Client: The target is the Por secretion system C-terminal sorting domain-containing protein from Chryseolinea.

Target sequence: MKPVIYPNPADEFIRIDNSNLCINLYTALGHEVPIVVTPRSDGQYMQVRHLPEGMYFIRTNDHENIALQKVIVLHDR

Starting antibody Fv: VH: QVQLQQSGAELSKPGASVKMSCKASGYNFAVYFMHWIKQRPGQGLEWIGYIIAEIDFTEYNQNFKDKATLTADKSSSTAYMELSSLTSEDSAVYYCARLDPKDDYWGQGTTLTVSS VL: DIQLTQSPSSLAVSAGDNVTMSCKSSQSLYHSAIGQNMLAWYQQKPGQSPKLLIYWASTRQSGVPDRFTGSGSGTDFTLTISRVQVEDLAIYYCHQSYSKMTFGGGTKLEIK

In silico complex, binder last:
């Protein structure tokens, strides 16, 4: 099963509803993006405020499943 | 070891279509980008687009969106490109490639000749 | 629609010479999400597929001799080949992967 990821579009952060995942982020052209992920009791929070607006891909790996999901970064003032 | 093996040379007529293949081995094909690149004789490189097989996602160079169709078969780890409505301008070598920022893996190229 | 302009289009030098070639981009290639300039240099020898030499403007790919040096940032980039050898006969392409990949027109290096 793939994890729930929200919000999408995202402005400040993306929450991943599983705290035991290995997470990678990629640009629309497949370049790995350095990420800052903060674990919390309710999941993992990936900061995206600093990222240029656009399409990204999140890869998650829990040793049983690898999932790839599209996310949109869109900043409001 | 990552390898990309492309299908053999093609000879086609104007107006026809051709479908060429790129078989990947040595890595998890479905979760990496597979790019296609055109090189006309004596000319530079032109990016066509990519496919991500896991999510059946494609992105195209605008100049190719009505010319090329990218597909993939996860079970055989094979990417395909179909070129439609062939003209002499489509005569070129076509490469498939995995283009990571730090690594590149290229197929050997498929030569397409469109005889008028 | 990022355009890459390479110069010169060709050059001929003697073995042992140092050569410099230029790649200019129509817009900055610095990607703030990556923290790098998204410019690469590829070498294509006659009859072969292209081969990555330099990524992120100045980082050599594994196995590339240190006589190949990439430099520059933003919009202006340079490939320098020190003490050119006969096997360096190739066309050199710059390549951007900031937005919808583009290749430069190439610089052909010949050894006279």
């Amino acid at each position: 099963m793939k994890p729930v990821i929200y919000p999408n579009p995202a402005d400040e952060f993306i929450r991943i509803d599983n705290s035991n995942l290995c997470i990678n982020l990629y640009t629309a052209l497949g370049h790995e993006v350095p990420i800052v992920v903060t674990p919390r009791s309710d999941g993992q929070y990936m900061q995206v405020r600093h990222l240029p607006e656009g399409m990204y891909f999140i890869r998650t790996n829990d040793h049983e499943n690898i999932a790839l999901q599209k996310v949109i970064v869109l900043h409001d003032r | 070891q990552v390898q990309l093996q492309q299908s053999g040379a093609e000879l086609s007529k104007p107006g026809a279509s051709v479908k060429m293949s790129c078989k990947a081995s040595g890595y998890n094909f479905a979760v990496y980008f597979m790019h296609w690149i055109k090189q006309r004789p004596g000319q530079g490189l032109e990016w066509i687009g990519y496919i991500i097989a896991e999510i059946d996602f494609t992105e195209y160079n605008q100049n190719f969106k009505d010319k090329a169709t990218l597909t993939a078969d996860k079970s055989s780890s094979t990417a395909y490109m179909e070129l439609s409505s062939l003209t002499s301008e489509d005569s070129a070598v076509y490469y498939c490639a995995r283009l990571d920022p730090k690594d590149d893996y290229w197929g050997q190229g498929t030569t397409l000749t469109v005889s008028s | 629609d990022i355009q890459l302009t390479q110069s010169p289009s060709s050059l001929a030098v003697s073995a042992g010479d140092n050569v410099t070639m230029s790649c200019k981009s129509s817009q900055s290639l610095y990607h703030s999400a990556i923290g790098q300039n998204m410019l690469a240099w590829y070498q294509q020898k006659p009859g072969q597929s292209p081969k990555l030499l330099i990524y992120w403007a100045s980082t050599r790919q594994s196995g590339v001799p240190d006589r190949f040096t990439g430099s520059g940032s933003g919009t202006d980039f340079t490939l320098t080949i020190s003490r050119v050898q006969v096997e360096d006969l190739a066309i050199y392409y710059c390549h951007q992967s900031y937005s919808k990949m583009t290749f430069g027109g190439g610089t052909k290096l010949e050894i006279k």

Consultant: All structures and binding outcomes here are computational estimates, and none has been measured.

Client: Take H: and L: as the antibody's heavy and light chains, numbered sequentially, and unprefixed residues as the target's. What does H:F57→V + L:S97→V do?

Consultant: The modelled interaction gets weaker. In the starting design, our template, H:F57 in CDR-H2 rests against the target's M55 and F57, while L:S97 in CDR-L3 hydrogen-bonds to H31. Valine shortens the former side chain and removes the latter's hydroxyl. Either could matter, but the candidate has no reliable pose to examine.

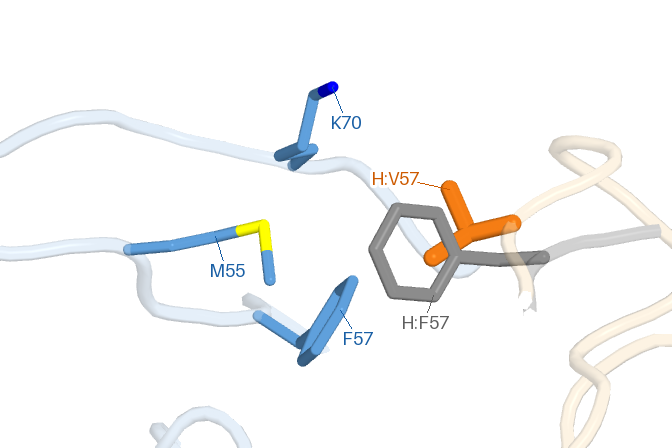
H:F57→V is shown near target M55, F57 and K70, with the old side chain gray, the new one orange and target residues blue. In every panel, a dashed line is a polar contact in that particular model; the description keeps to bonds found in a majority of the models.

Client: And H:F57→Q alone?

Consultant: Predicted binding is essentially unchanged. Glutamine still reaches the target's M55 and F57, although H:Y50 loses its packing against A28. An aromatic ring therefore seems optional here, given a side chain long enough to lie along those strand residues. The template keeps phenylalanine.

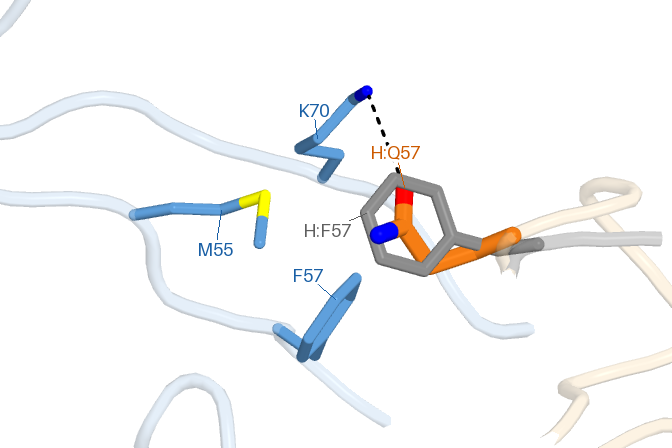
H:F57→Q is shown with target M55, F57 and K70.

Client: What about H:N28→D in CDR-H1?

Consultant: It underperforms in silico. The asparagine only grazes target I66, and the aspartate candidate cannot be placed with confidence. The substitution adds a negative charge with little change in shape, but so marginal a contact does not explain the loss.

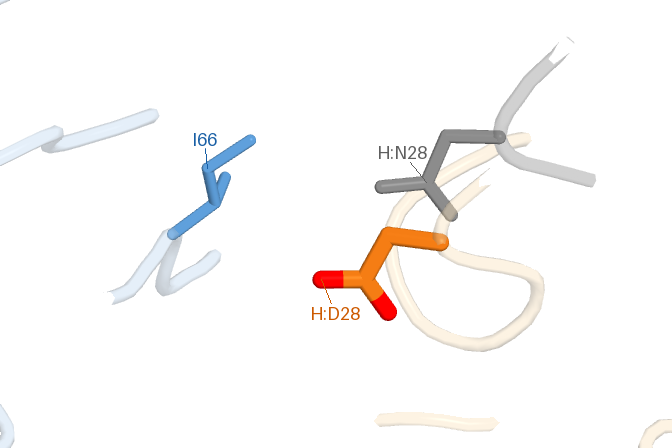
H:N28→D is shown beside target I66.

Client: How does H:F33→Y + L:I34→M fare?

Consultant: That is a predicted loss. H:F33 in CDR-H1 sits between the target's A28, L29 and G30 loop and its strand residue F57, while L:I34 in CDR-L1 touches H31 and V33. The added hydroxyl or the longer methionine might crowd these sites, though the pose is too uncertain to blame either.

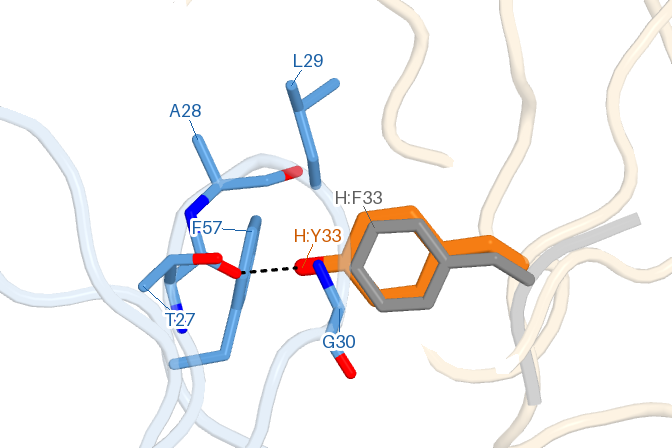
H:F33→Y is shown with target T27, A28, L29, G30 and F57.

Client: Suppose the only substitution is H:F33→V.

Consultant: Predicted binding is reduced, and no dependable pose emerges. Valine is hydrophobic too, but it is short and branched. It probably cannot span the gap from the target's loop to F57 as the flat ring does.

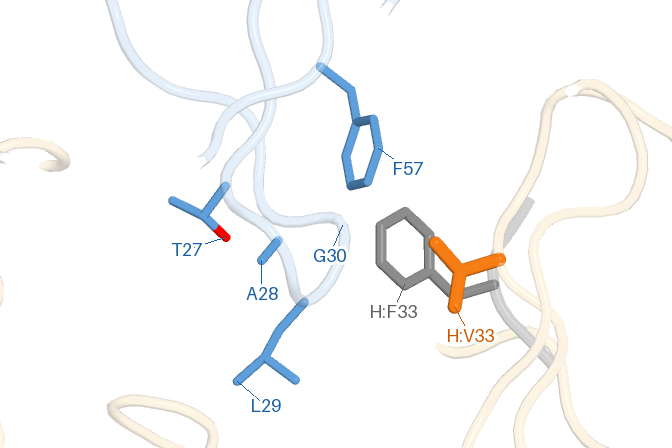
H:F33→V is shown with target T27, A28, L29, G30 and F57.

Client: What happens with H:Y50→R in CDR-H2?

Consultant: The modelled interaction weakens. Tyrosine hydrogen-bonds to the backbone of target A28 and lies against A28 and L29. Arginine can donate hydrogen bonds, but its flexible, charged side chain may suit this nonpolar patch poorly. That remains an inference, since its placement is unresolved.

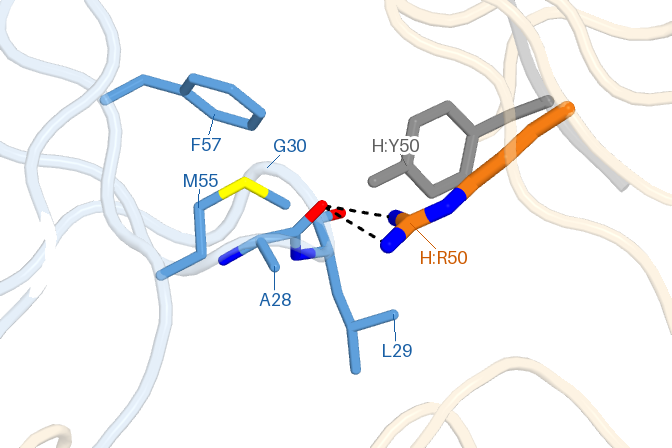
H:Y50→R is shown with target A28, L29, G30, M55 and F57.

Client: How about H:N28→T + H:F33→H?

Consultant: This candidate outperforms the template in silico. H:H33 retains contact with the target's L29 and F57, and trades packing against A28 and G30 for a hydrogen bond to the A28 backbone. H:T28 skims I66, as asparagine does. Elsewhere, L:I34 picks up T27 and H:Y50 loses its packing against A28.

A compact ring that also bonds to exposed backbone is a plausible explanation, but the substitutions come together, so neither can take sole credit. Both enter the template.

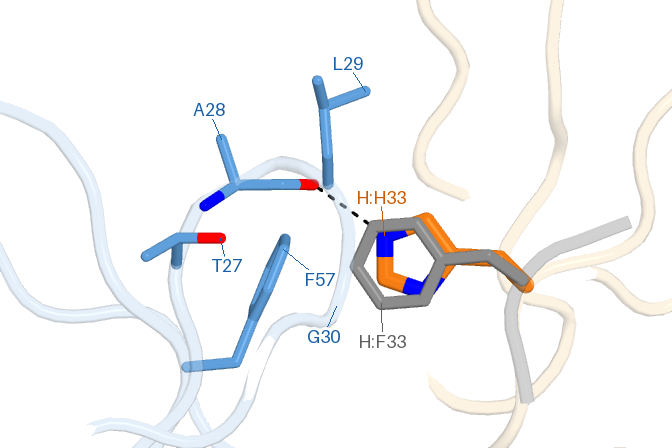
H:F33→H is shown with target T27, A28, L29, G30 and F57.

Client: On that template, what does L:I34→V do?

Consultant: Predicted binding is improved. Isoleucine touches target T27 and H31, whereas valine touches only H31, and H:P101 in CDR-H3 gains contact with G30. Trimming the side chain may let the neighbouring loops settle more comfortably against the target. Valine is carried forward.

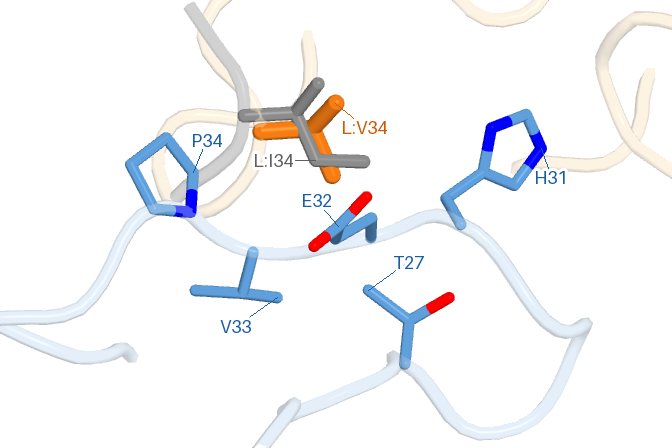
L:I34→V is shown with target T27, H31, E32, V33 and P34.

Client: And L:S97→H?

Consultant: It underperforms the template in silico. Like serine, the histidine touches target H31 and hydrogen-bonds to it, so the contacts alone do not account for the result. Its larger ring may fit less easily in a space that suits a small hydroxyl.

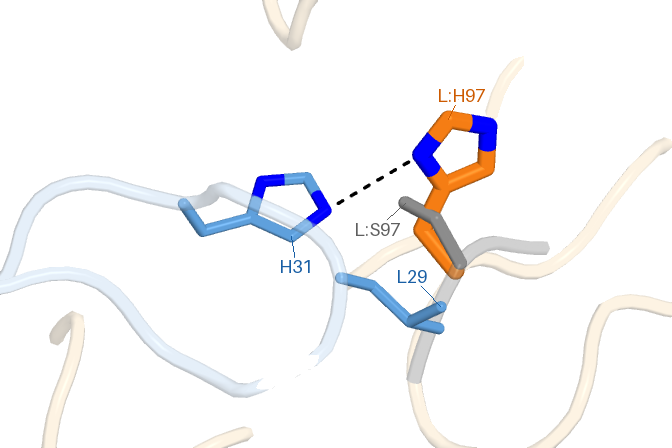
L:S97→H is shown with target L29 and H31.

Client: What comes of L:V34→W?

Consultant: A large predicted loss. Valine makes a modest contact with target H31, while the tryptophan candidate has no trustworthy pose. Together with valine's advantage over isoleucine, this suggests that there is little room for bulk here.

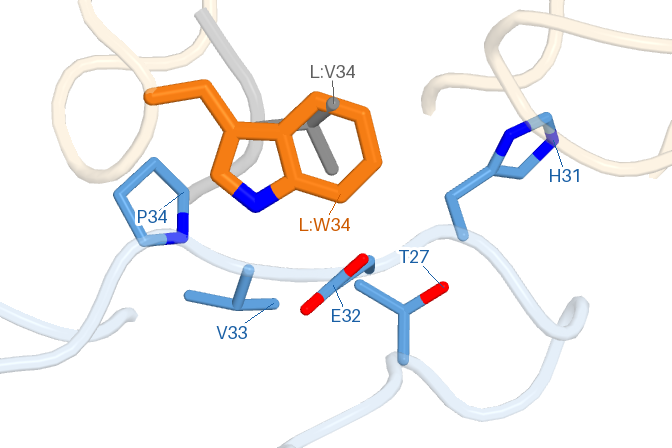
L:V34→W is shown with target T27, H31, E32, V33 and P34.

Client: What about H:P101→T?

Consultant: The modelled interaction gets stronger. Proline leans on target G30 and H31 but has no hydrogen-bond donor. Threonine gives up G30, stays against H31 and hydrogen-bonds to it. L:S97 also gains a bond to H31 through its own backbone, and H:I52 regains contact with L68, while L:V34 loses H31. Better polar pairing around the target's histidine probably contributes, and threonine joins the template.

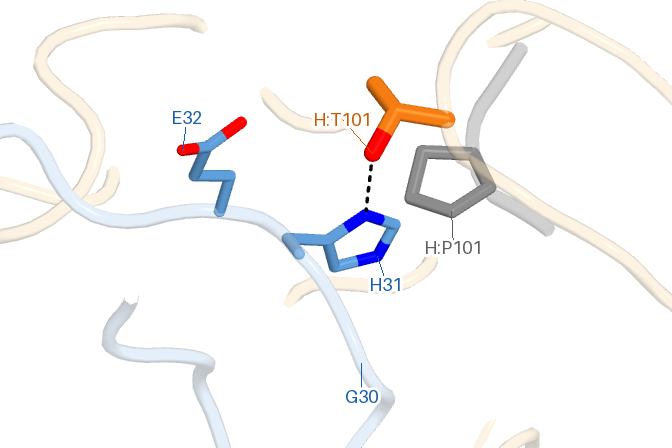
H:P101→T is shown with target G30, H31 and E32.

Client: How does H:H35→Q + H:I52→T turn out?

Consultant: Predicted binding is sharply reduced, leaving no credible pose. H:H35 in CDR-H1 has no consistent target contact, whereas H:I52 in CDR-H2 covers the target's F57 and L68. A smaller, polar threonine may cover that hydrophobic patch poorly, but the glutamine could also disturb the antibody's own packing. Their effects cannot be separated.

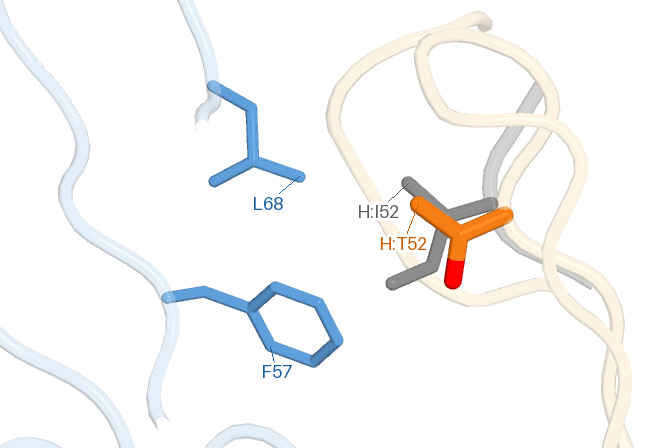
H:I52→T is shown with target F57 and L68.

Client: And H:H33→T?

Consultant: The modelled interaction gets much weaker. In the current template, histidine bonds to the backbone of target A28 and G30 and touches L29 and F57. Threonine keeps A28 and L29 but misses G30 and F57.

H:H35 now touches L29 and bonds to its backbone, yet H:Y50 exchanges its A28 hydrogen bond for simple packing, H:I52 loses L68 and H:F57 loses K70. As with valine, a short side chain seems unable to bridge the target's loop and strand.

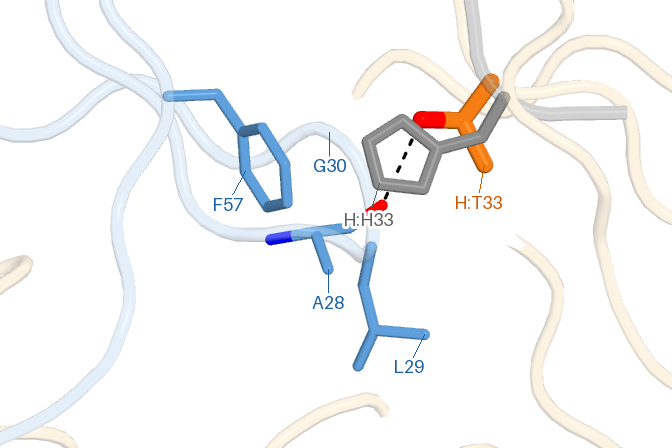
H:H33→T is shown with target A28, L29, G30 and F57.

Client: What does H:T101→D give?

Consultant: It performs about the same in silico. Aspartate preserves the contact and hydrogen bond with target H31 and adds a bond to the E32 backbone. H:H33 gains packing against G30, while L:S97 loses its packing against H31. Either small polar residue seems to serve, and the extra bond brings no clear advantage. Threonine stays.

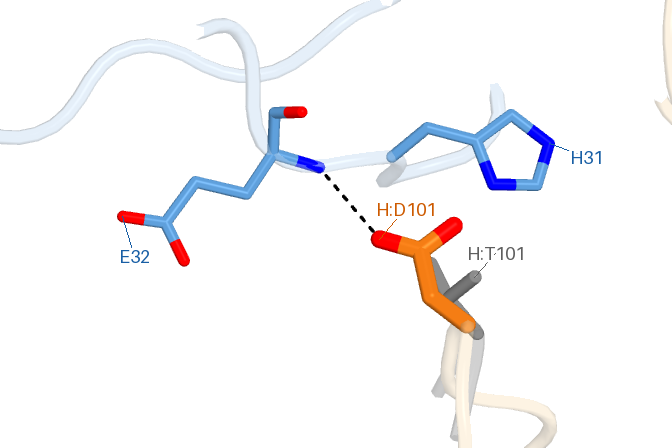
H:T101→D is shown with target H31 and E32.

Client: How about H:Y32→F in CDR-H1?

Consultant: Predicted binding holds roughly level. Tyrosine only brushes target R59, and phenylalanine sits more fully against it. The hydroxyl appears dispensable, but the closer contact adds no evident benefit, so the template keeps tyrosine.

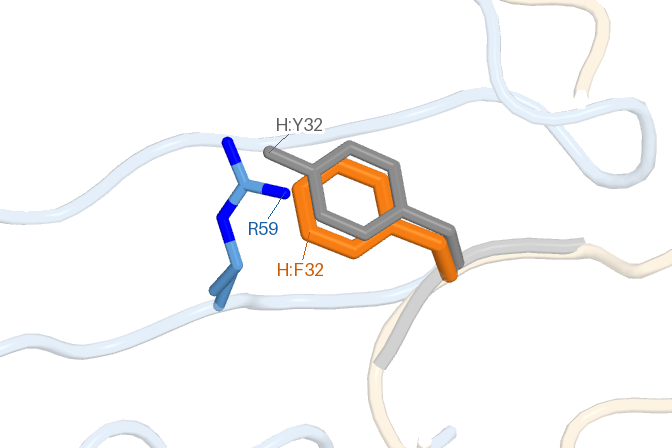
H:Y32→F is shown beside target R59.

Client: What happens with L:S97→I?

Consultant: There is a large predicted loss. Isoleucine still touches target H31, but serine's side-chain and backbone hydrogen bonds to it are gone, as is the packing of H:T101 against it. A new bond from the H:V31 backbone to R59 and contact between H:H33 and G30 do not compensate. Since histidine at L:97 also falls short, the site seems to favor both small size and a polar group.

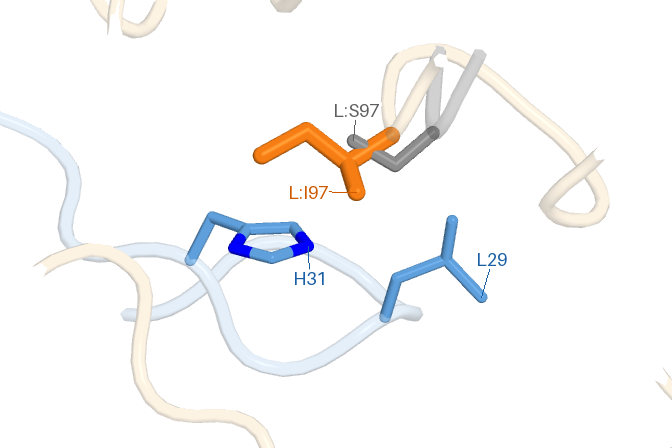
L:S97→I is shown with target L29 and H31.

Client: And H:E59→I + L:A33→L?

Consultant: That candidate underperforms badly in silico. H:E59 in CDR-H2 grazes target L29, and isoleucine only skims A28 and L29. In CDR-L1, leucine adds L51 to alanine's contacts with V33 and P52. H:V31 also reaches A67, and target H31 gains contact with L:H31 and a bond from the L:Y98 backbone.

However, H:H33 loses its A28 bond and its contacts with L29 and F57. The added contacts may come at the price of shifting the antibody off a central anchor, though either substitution could be responsible.

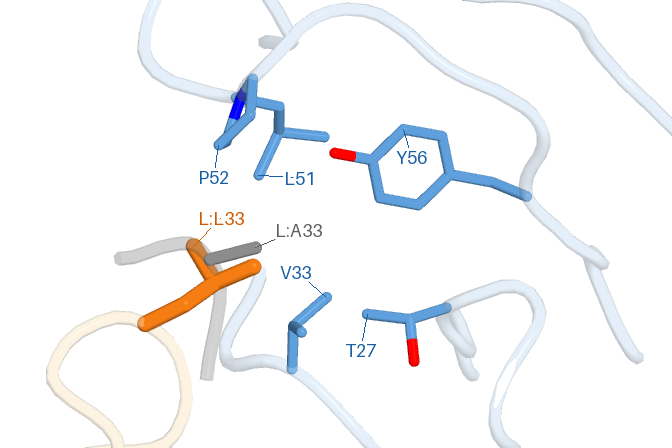
L:A33→L is shown with target T27, V33, L51, P52 and Y56.

Client: What about H:I52→F?

Consultant: Predicted binding is reduced. Phenylalanine meets the target's F57 and L68 just as isoleucine does, but H:V31 loses I66 and L:S97 loses its packing against H31. The bigger ring may nudge the rest of the interface out of place, so isoleucine stays.

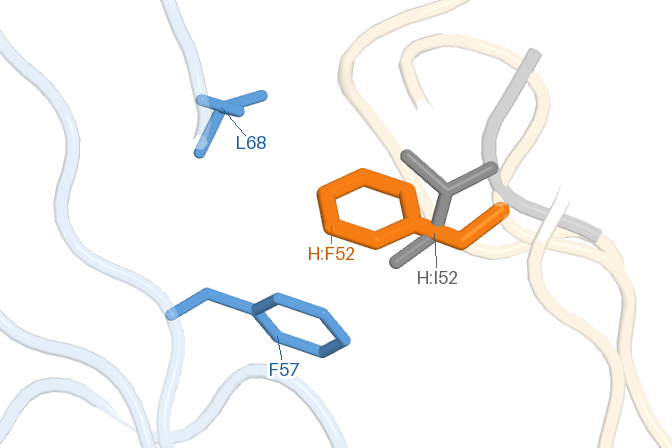
H:I52→F is shown with target F57 and L68.

Client: Which design is best overall?

Consultant: The template carrying H:N28→T + H:F33→H + H:P101→T + L:I34→V. It far outperforms the starting design in silico, although its predicted interface is only moderately confident.

Final sequence: VH: QVQLQQSGAELSKPGASVKMSCKASGYTFAVYHMHWIKQRPGQGLEWIGYIIAEIDFTEYNQNFKDKATLTADKSSSTAYMELSSLTSEDSAVYYCARLDTKDDYWGQGTTLTVSS VL: DIQLTQSPSSLAVSAGDNVTMSCKSSQSLYHSAVGQNMLAWYQQKPGQSPKLLIYWASTRQSGVPDRFTGSGSGTDFTLTISRVQVEDLAIYYCHQSYSKMTFGGGTKLEIK

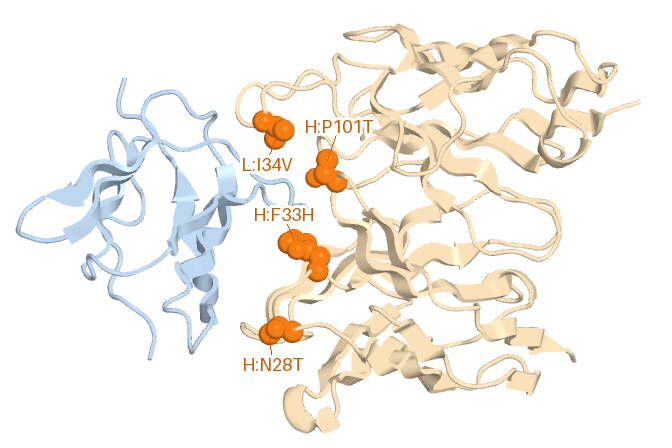
The final complex is shown with the target pale blue, the antibody pale orange and the side chains that differ from the start as orange spheres.

Client: So what does this target want from a binder?

Consultant: The predictions favor hydrogen bonds to the target's A28 to H31 loop, combined with hydrophobic cover of the neighbouring strands. At H:33 they favor a ring that reaches both the loop and F57, with histidine in the best design. H:Y50 bonds to the A28 backbone and joins L:M101 against L29. Target H31, which also touches L:M38, is best served by small polar partners: serine at L:97 and threonine or aspartate at H:101.

On the strands, H:I52 and H:I55 cover F57 and L68, with isoleucine preferred to phenylalanine at H:52, while H:57 accepts phenylalanine or glutamine against M55 and F57. Valine is the preferred residue tried at L:34.

The predictions disfavor short side chains at H:33, arginine at H:50, aspartate at H:28 and extra bulk at L:34, L:97 or H:52. They also argue against adding peripheral contacts at the expense of those around the target's loop.